# Designing a helical minibinder against an addiction module antidote protein

An asparagine sits near the end of a helix in the target, an addiction module antidote protein, with leucines on one side and an acidic loop on the other. Its amide can both give and accept hydrogen bonds, and it lies within the site addressed here by a 92-residue minibinder.

Target sequence (possibly one domain of the protein): MKEEPSKPPRDRSHDEAMAELYRDDPALALELINNILVDGDHGELLAVLRQLTRAFGGVPAVAQAAKLNPTQLYRTLSPEGNPSLSTLTAILDAMGLRLAVEPRQPERPFPAPAA

Starting binder: HPLIEEAQRNYRRLAQELRDKFEAEGRVDEAEAQEKLQEFRREARRFRRQAEREGDPAARRLFELYMENIAAYLRLVRELRRRQEALEAANQ

Predicted structure:
């Protein structure tokens, strides 16, 4: 993807174009997911996961790798989806990713109790 | 569509501003970069919700454009960080 996009003419969908970008630059996908999780819009996360699923061979391939029902995966990734933590973890694991917890402020990981 | 063209112009301007500041100072303005990323994400969220509620093709296209701009801007920031590290190493 060019740094100054005037997006070139294409006959691919937005999701396919983003999937190709993530295949070429997996670290970008990681940065996007982590940026989204900082303040957590559910819909943005599902959109990126749909695009990654396409990059990793689509719902059948990701469902097989994650050991999930493909119909359930389609629904989970829809805009109305609400994955359980175990389902989210399985999808990420199929993509070589895992969730980790970090302090919001590295110098002060736990806020002091209110006085 | 006028909002689509405006969003593209705004992205190009903000990307160029970050590059220009880097060229002048030799370092990435991380606070500015984070502020602009959050602005792009707020706009993407707004247009996604509008597209879902109203089925508006223009709102869907704007959501997609802002997501593309977020990805492009993140790549730009990462490129400039690499250049900053190289400049710092050359000055050792």
């Amino acid at each position: 993807m060019k740094e100054e996009p005037s997006k070139p003419p294409r006959d691919r969908s937005h999701d396919e174009a983003m999937a190709e970008l993530y295949r070429d630059d997996p670290a970008l996908a990681l940065e996007l997911i982590n940026n989204i999780l900082v303040d957590g819009d559910h819909g943005e996360l599902l959109a990126v996961l749909r695009q990654l699923t396409r990059a990793f061979g689509g719902v059948p391939a990701v469902a097989q790798a994650a050991k999930l029902n493909p119909t359930q995966l389609y629904r989970t990734l829809s805009p109305e989806g609400n994955p359980s933590l175990s389902t989210l973890t399985a999808i990420l694991d199929a993509m070589g990713l895992r969730l980790a917890v970090e302090p919001r402020q590295p110098e002060r990981p736990f806020p002091a109790p209110a006085a | 569509h006028p909002l689509i063209e405006e969003a593209q112009r705004n992205y190009r301007r903000l990307a160029q501003e970050l590059r220009d500041k880097f060229e002048a100072e030799g370092r990435v303005d991380e606070a500015e970069a984070q502020e602009k990323l959050q602005e792009f994400r707020r706009e993407a969220r707004r247009f996604r919700r509008q597209a879902e509620r109203e089925g508006d093709p223009a709102a869907r296209r704007l959501f997609e454009l802002y997501m593309e701009n977020i990805a492009a801007y993140l790549r730009l920031v990462r490129e400039l960080r690499r250049r900053q590290e190289a400049l710092e190493a050359a000055n050792q």

At the start, the binder's second helix presents arginines to target Asn35, Asp39, Asp41 and Glu44, while its third helix runs across target His14, Leu21, Leu28 and Leu32. All substitutions are in the binder, and each design is made from the best design so far and compared with it. Every structure and binding effect described here comes from computational prediction, not measurement.

## Design 1

With p.Gln38Lys/p.Glu52Arg, predicted binding is essentially unchanged. Binder Gln38, in the second helix, only grazes target Asn35 and Asp39, and lysine merely brushes Asp39. Position 52 stays at the fringe of target Pro79 as either glutamate or arginine. Added positive charge might suit an acidic site, but neither new side chain forms a salt bridge. The starting binder is kept.

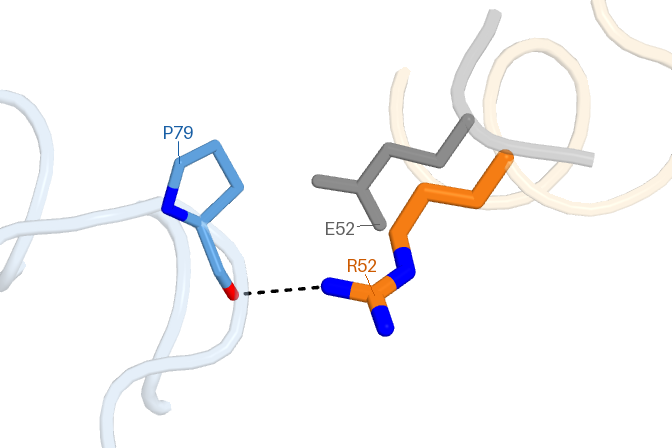
Binder p.Glu52Arg near target Pro79, with the old side chain gray, the new one orange and target residues blue. These views use one predicted model apiece and draw its polar contacts as dashes; the text follows the consensus of the predictions, so the two can differ.

## Design 2

The p.Glu64Tyr/p.Arg78Ala design is expected to be a much weaker binder. In the third helix, Glu64 rests against target His14, and Arg78 forms salt bridges with target Asp25 and Glu31. The variant cannot be placed reliably on the target, so its contacts are unknown. Alanine cannot pair with carboxylates, a plausible cost, but the bulky tyrosine may also contribute. Both are discarded.

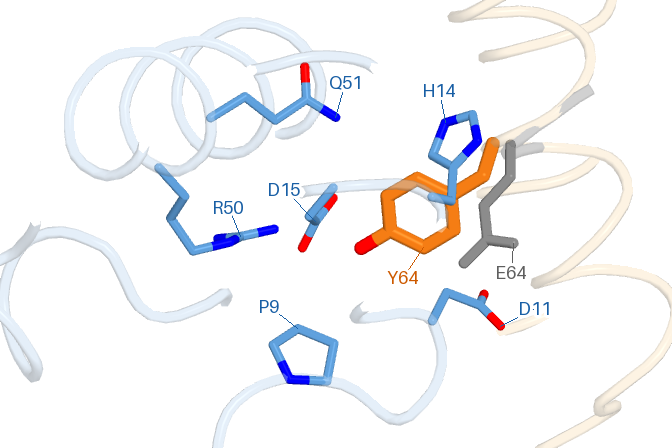
Binder p.Glu64Tyr with target His14, Asp15, Arg50 and Gln51 nearby.

## Design 3

The pair p.His1Asn/p.Gln50Arg is predicted to be advantageous. Neither the binder's first residue nor position 50, in its second helix, makes lasting contact with the target before or after. Elsewhere, binder Met67 comes to lie against target Glu44. Any benefit is presumably indirect, and the contacts do not reveal which substitution supplies it. This becomes the best design so far.

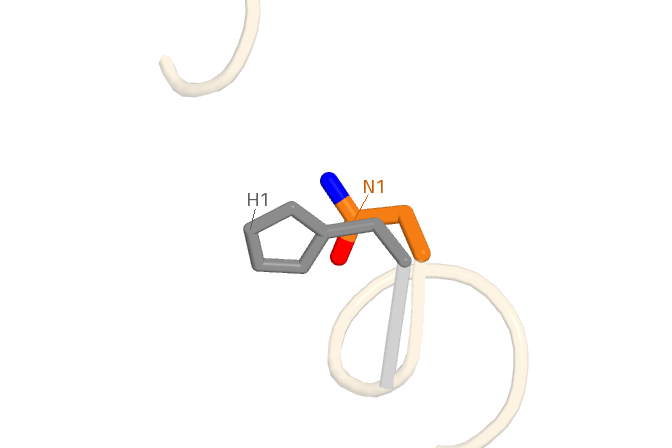
Binder p.His1Asn, with the old binder overlaid on the new pose and no target residue close enough to draw.

## Design 4

Predicted binding is improved by p.Ile70Ala/p.Arg82Glu, both in the third helix. Ile70 lightly touches target Leu32 and Glu44, whereas alanine has no persistent contact; position 82 has none in either form. Binder Gln34 gains a hydrogen bond to target Asn35, and binder Arg45 settles against target Glu44. In exchange, binder Phe63 leaves target Ala47 and binder Arg78 loses its salt bridge to target Asp25. A smaller residue at 70 may let the helices seat differently, though its effect is not isolated. Both substitutions are carried forward.

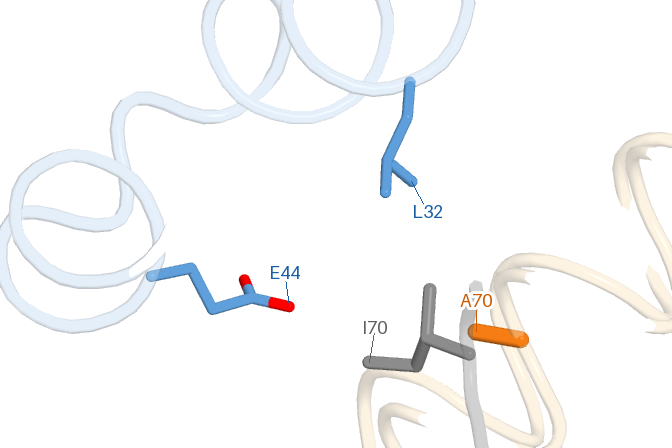
Binder p.Ile70Ala beside target Leu32 and Glu44.

## Design 5

The p.Leu37Tyr/p.Arg41Gln design is predicted to bind far worse. Binder Arg41 hydrogen-bonds to the backbone of target Asn35, lies against Ile36 and forms salt bridges with Asp39 and Glu44. Glutamine, shorter and neutral, makes only glancing contacts. Tyr37 covers target Leu32 and Asn35, where leucine only skimmed Asn35. Binder Arg78 regains target Asp25, but it and Arg81 both lose target Glu31. The added aromatic packing seems a poor trade for the charged network, and neither substitution is kept.

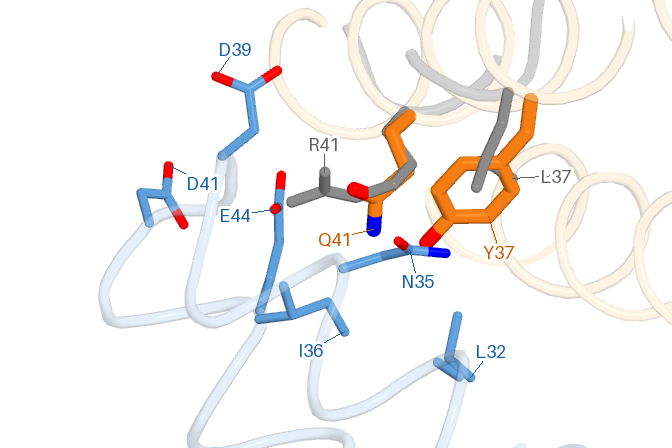
Binder p.Leu37Tyr/p.Arg41Gln among target Leu32, Asn35, Ile36, Asp39, Asp41 and Glu44.

## Design 6

Introducing p.Arg45Asn/p.Leu74Met greatly reduces predicted binding. From the second helix, Arg45 pairs with target Asp39, Asp41 and Glu44; asparagine touches and hydrogen-bonds to Glu44 alone. In the third helix, methionine retains the packing of Leu74 against target Leu28, Glu31 and Leu32. The lost charge is therefore the likelier cause, although the binder also shifts and methionine may share the blame. The pair is dropped.

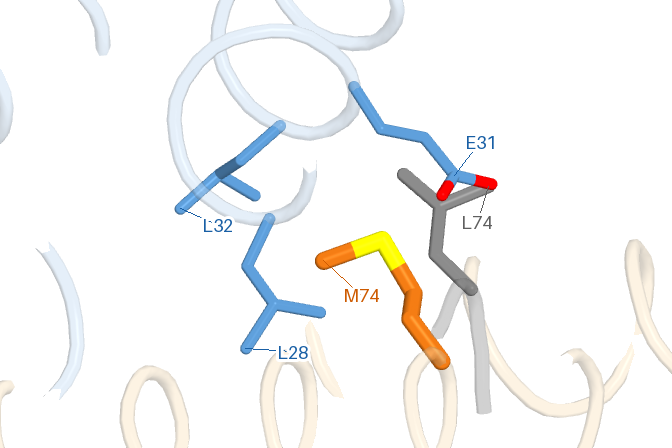
Binder p.Leu74Met against target Leu28, Glu31 and Leu32.

## Design 7

The combination p.Gln38Leu/p.Arg81Glu is predicted to be damaging. Binder Gln38 now hydrogen-bonds to target Asn35, which a leucine side chain cannot do; Leu38 just grazes target Asp39. Reversing the charge at 81, in the third helix, removes a salt bridge to target Glu31, and binder Arg45 also stops packing against target Glu44. Each substitution sacrifices a polar partner, so either could explain the result. Neither is retained.

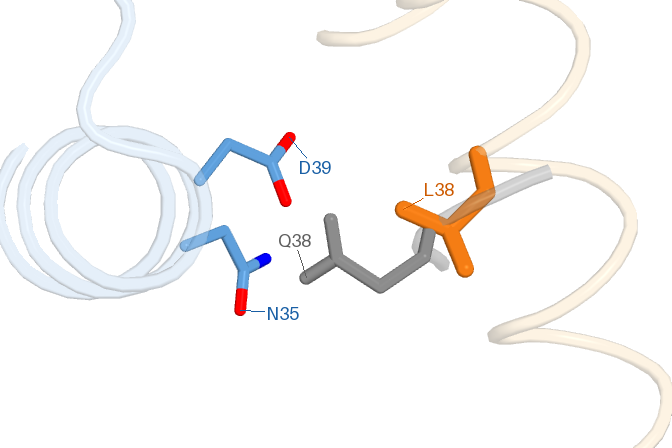
Binder p.Gln38Leu near target Asn35 and Asp39.

## Design 8

With p.Asp56Ser/p.Gln92Asn, the design is expected to be a stronger binder. Both are loop positions that do not engage the target in either form. Elsewhere, binder Arg41 gains a further hydrogen bond to target Asn35, Arg60 meets target Pro79 and Phe63 returns to target Ala47, while Glu64 leaves target His14. Changing the loop before the third helix might adjust how that helix sits, but the contacts establish no cause. This is now the best design so far.

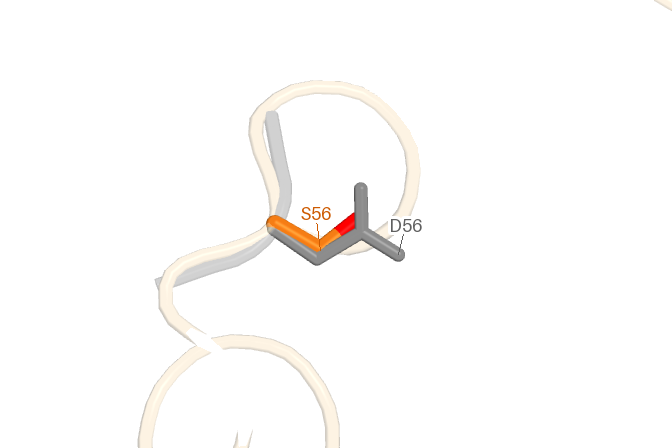
Binder p.Asp56Ser, with the old binder overlaid on the new pose and no target residue within drawing range.

## Design 9

Predicted binding is reduced by p.Glu64Leu/p.Leu74Glu. Binder Glu64, by now paired with target Arg50, gives way to a leucine that only brushes target Leu21 and Leu28 in a different binding orientation. Glu74 gives up the leucine's packing and brings its negative charge close to target Glu31. A salt bridge is lost and a likely repulsion introduced, so both substitutions appear mismatched to their surroundings. They are set aside.

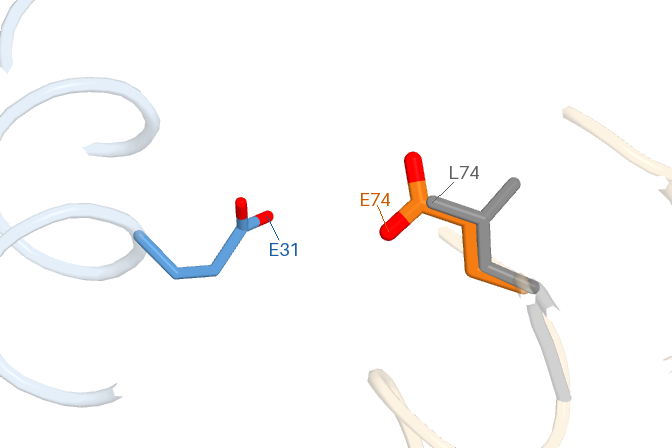
Binder p.Leu74Glu near target Glu31, with the old binder overlaid on the new pose.

## Design 10

The p.Phe63Ile/p.Leu74Ala design is expected to be a far weaker binder. Binder Phe63 lies against target Glu44 and Ala47, and Leu74 covers target Leu28, Glu31 and Leu32. No dependable arrangement emerges for the variant. Shrinking both side chains probably strips the third helix of buried nonpolar surface, though their shares cannot be separated. Both original residues stay.

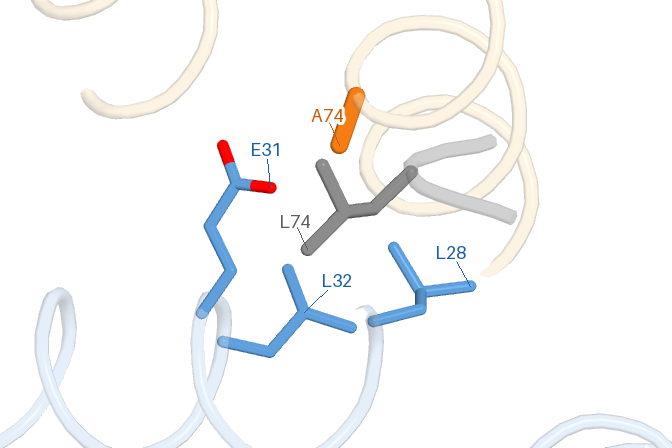
Binder p.Leu74Ala with target Leu28, Glu31 and Leu32.

## Design 11

With p.Arg41Trp/p.Arg78Lys, the binder is predicted to bind worse. It docks differently, with tryptophan on target Leu28, Glu31, Leu32 and Asn35 and the salt bridges of Arg41 gone. Binder Arg78 lies along target Ala27 and Leu28 while pairing with Asp25 and Glu31; lysine keeps the charge but holds none of these contacts. The indole finds nonpolar surface, apparently without repaying the lost polar interactions. The design is not pursued.

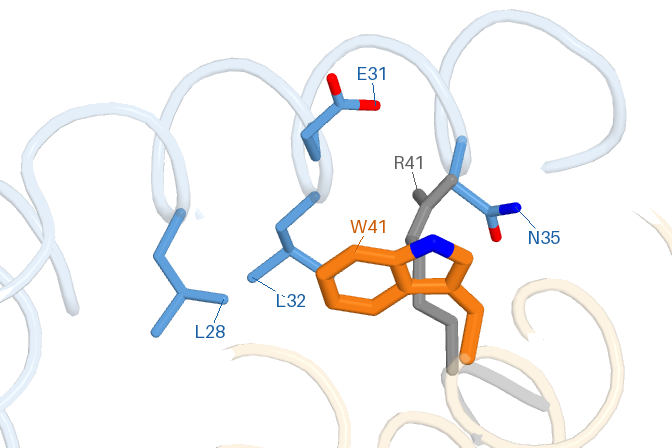
Binder p.Arg41Trp with target Leu28, Glu31, Leu32 and Asn35, the old binder overlaid on the new pose.

## Design 12

The pair p.Arg41Gln/p.Arg81Ala is predicted to be severely damaging. It neutralizes the binder arginine facing target Asp39 and Glu44 and the one facing target Glu31, and the position of the resulting binder is uncertain. Glutamine at 41 has now accompanied a large predicted loss with different partner substitutions, suggesting that an amide cannot replace the guanidinium group. Both are discarded.

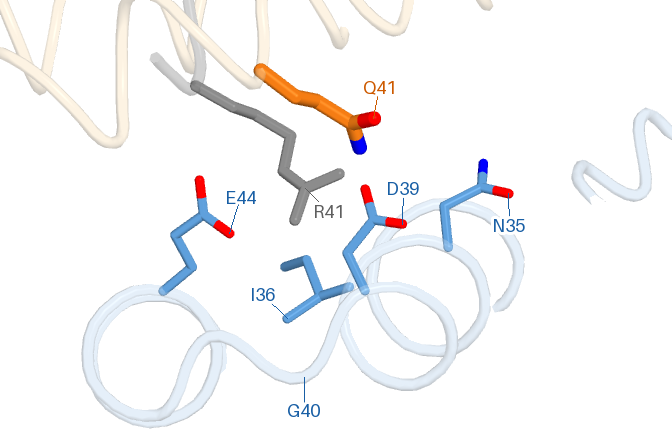
Binder p.Arg41Gln with target Asn35, Ile36, Asp39 and Glu44.

## Design 13

Predicted binding is sharply reduced with p.Arg41Tyr/p.Arg78Tyr. The binder takes up another orientation, with Tyr41 on target Leu32 and Asn35 and Tyr78 making no lasting contact. Tyrosine offers a ring and a hydroxyl but no positive charge, which probably leaves the carboxylates at both positions poorly matched. The arginines remain in place.

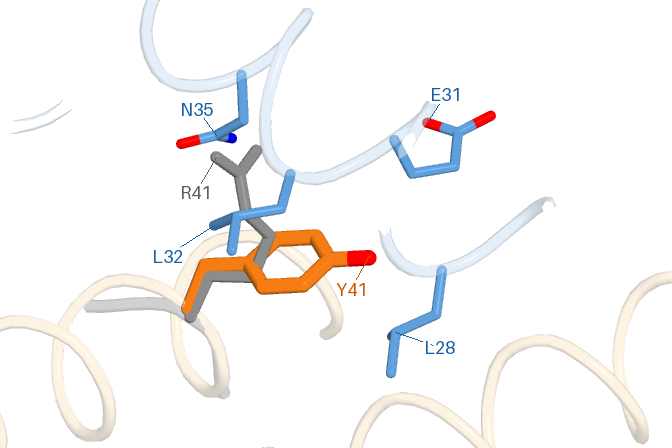
Binder p.Arg41Tyr with target Leu28, Glu31, Leu32 and Asn35, the old binder overlaid on the new pose.

## Design 14

The p.Arg41Lys/p.Arg75Asn design is predicted to bind much worse. In the third helix, Arg75 lies across target Leu21 and Leu28 and pairs with Asp25. The variant docks differently: Asn75 hydrogen-bonds to target Ser13, and Lys41 merely skims target Leu21 and Asp24. Charge alone may be insufficient at 41, since lysine lacks arginine's broad hydrogen-bonding head, but losing Arg75 could also drive the rearrangement. Neither substitution is adopted.

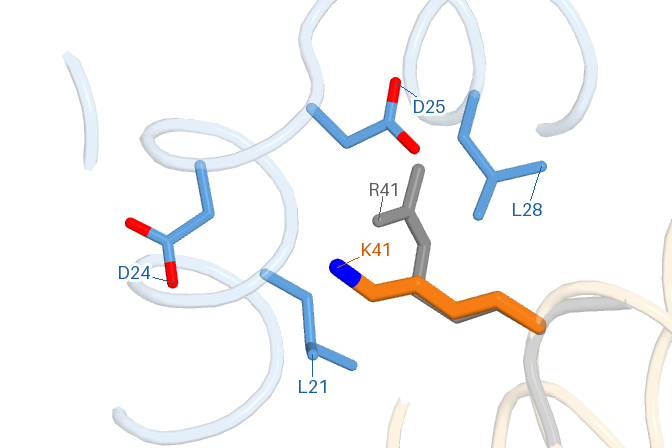
Binder p.Arg41Lys with target Leu21, Asp24, Asp25 and Leu28, the old binder overlaid on the new pose.

## Design 15

Making p.Glu68Arg/p.Leu87Ala is predicted to be highly damaging. Binder Glu68 hydrogen-bonds to target His14 and touches Met18 and Gln51, despite lying near the like charge of Asp15. Arginine keeps only Met18 and forms no salt bridge to Asp15. Position 87, late in the third helix, has no stable target contact either way. Some neighboring contacts are gained, but binder Glu64 loses target Arg50. This region, which includes target Arg50 and Arg54, may suit an acid better than another cation. The pair is dropped.

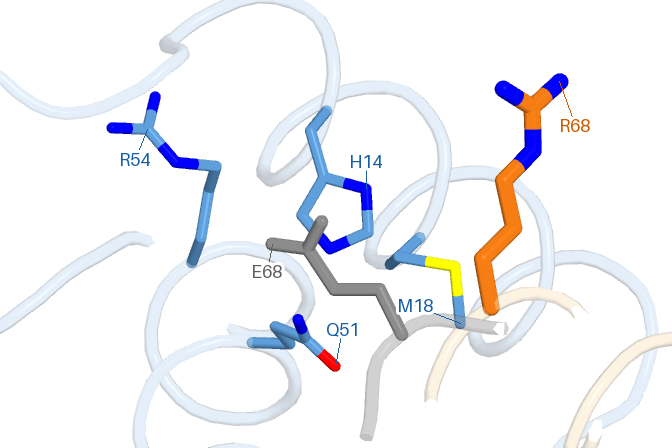
Binder p.Glu68Arg among target His14, Met18, Gln51 and Arg54.

## Design 16

With p.Arg48Ile/p.Arg75Leu, the design is expected to be a much weaker binder. Arg48, in the second helix, pairs with target Asp41 and touches Gly43; isoleucine engages neither. Leu75 keeps target Leu28 but loses Leu21 and Asp25. Binder Arg45 picks up a salt bridge to target Asp41, while binder Glu64 loses its bridge to target Arg50. Shorter, nonpolar side chains seem unable to stand in for these arginines, and neither is kept.

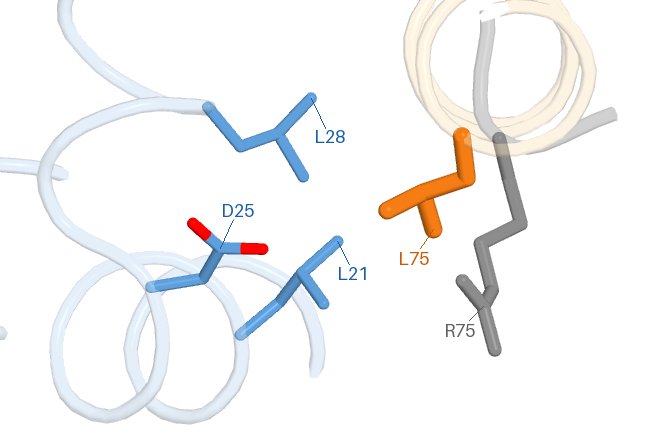
Binder p.Arg75Leu with target Leu21, Asp25 and Leu28, the old binder overlaid on the new pose.

## Design 17

Predicted binding is also greatly reduced by p.Arg45Lys/p.Arg75Leu. Lys45 still touches target Asp41 but lacks the arginine's salt bridge to Glu44, and Leu75 again retains only target Leu28 as the binder shifts. The recurrence suggests that position 75 needs both a long stem for the leucines and a charged tip for Asp25, although it is never changed alone. The best design so far stands.

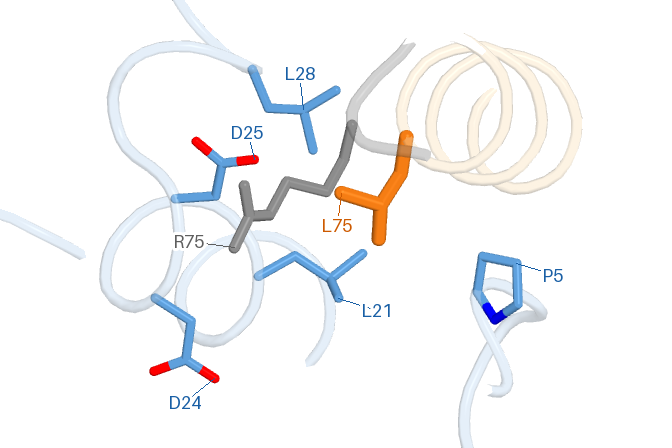
Binder p.Arg75Leu near target Leu21, Asp24, Asp25 and Leu28.

## Design 18

The p.Arg60Lys/p.Glu64Tyr design is predicted to bind far worse. Binder Arg60 rests on target Pro79 and pairs with Glu80, whereas lysine holds neither. Tyr64 lies against target His14 and hydrogen-bonds to Arg50, replacing a salt bridge with a neutral partner. The binder shifts, and its Glu68 loses target His14 and Gln51. Weaker charge pairing along this end of the third helix is a reasonable explanation. Neither substitution is retained.

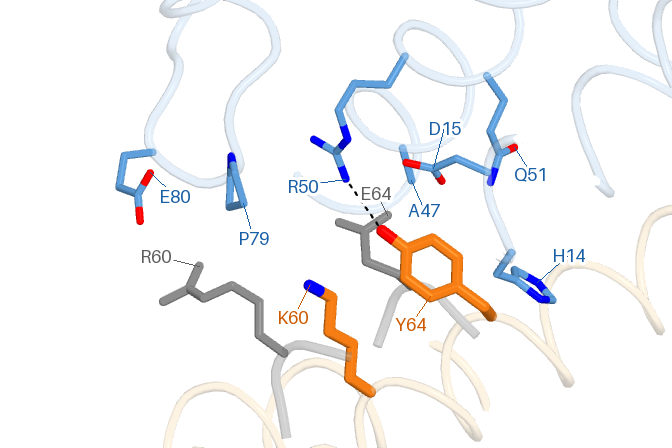
Binder p.Arg60Lys/p.Glu64Tyr with target His14, Arg50, Pro79 and Glu80.

## The resulting binder

Design 8 is the best overall. It carries p.His1Asn/p.Gln50Arg/p.Asp56Ser/p.Ile70Ala/p.Arg82Glu/p.Gln92Asn and is predicted to bind far better than the starting binder, with a confidently modelled interface.

Final binder: NPLIEEAQRNYRRLAQELRDKFEAEGRVDEAEAQEKLQEFRREARRFRRRAEREGSPAARRLFELYMENAAAYLRLVRELRERQEALEAANN

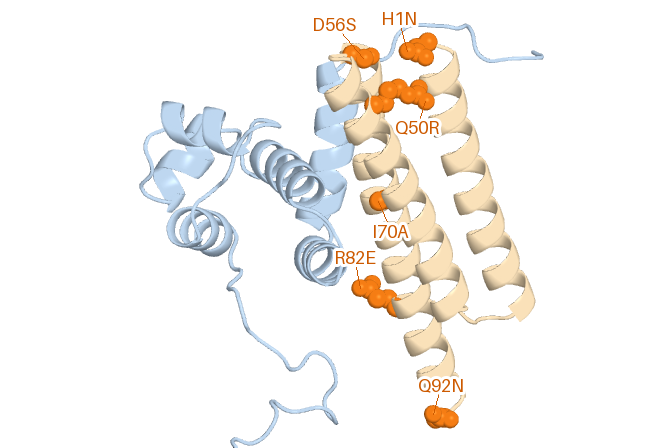
The final complex, with the target pale blue, the binder pale orange and side chains that differ from the start as orange spheres.

## What the target wants

The predicted gains come from positions with little or no direct contact, and they leave the main interface side chains intact. Because every design changes a pair of residues, preferences at single positions remain inferences.

The predictions favor arginines facing the target's acidic patches. Binder Arg41, Arg45 and Arg48 serve the region of target Asp39, Asp41 and Glu44, with Arg41 also bonding to Asn35. Binder Arg75, Arg78 and Arg81 serve target Asp25 and Glu31, and binder Arg60 meets target Glu80. Between these, the models favor leucine at binder position 74 over target Leu28 and Leu32, and bulky nonpolar Phe63 and Met67 over target Ala47. Binder Gln34 and Gln38 supply amides for target Asn35, while binder Glu64 and Glu68 complement target Arg50 and His14.

The predictions argue against exchanging the interface arginines for neutral or aromatic residues, or even lysine. They also disfavor shrinking the hydrophobic contacts, placing an acid at 74 or 81 beside target Glu31, and adding positive charge at 68, where the binder meets the more basic part of the site.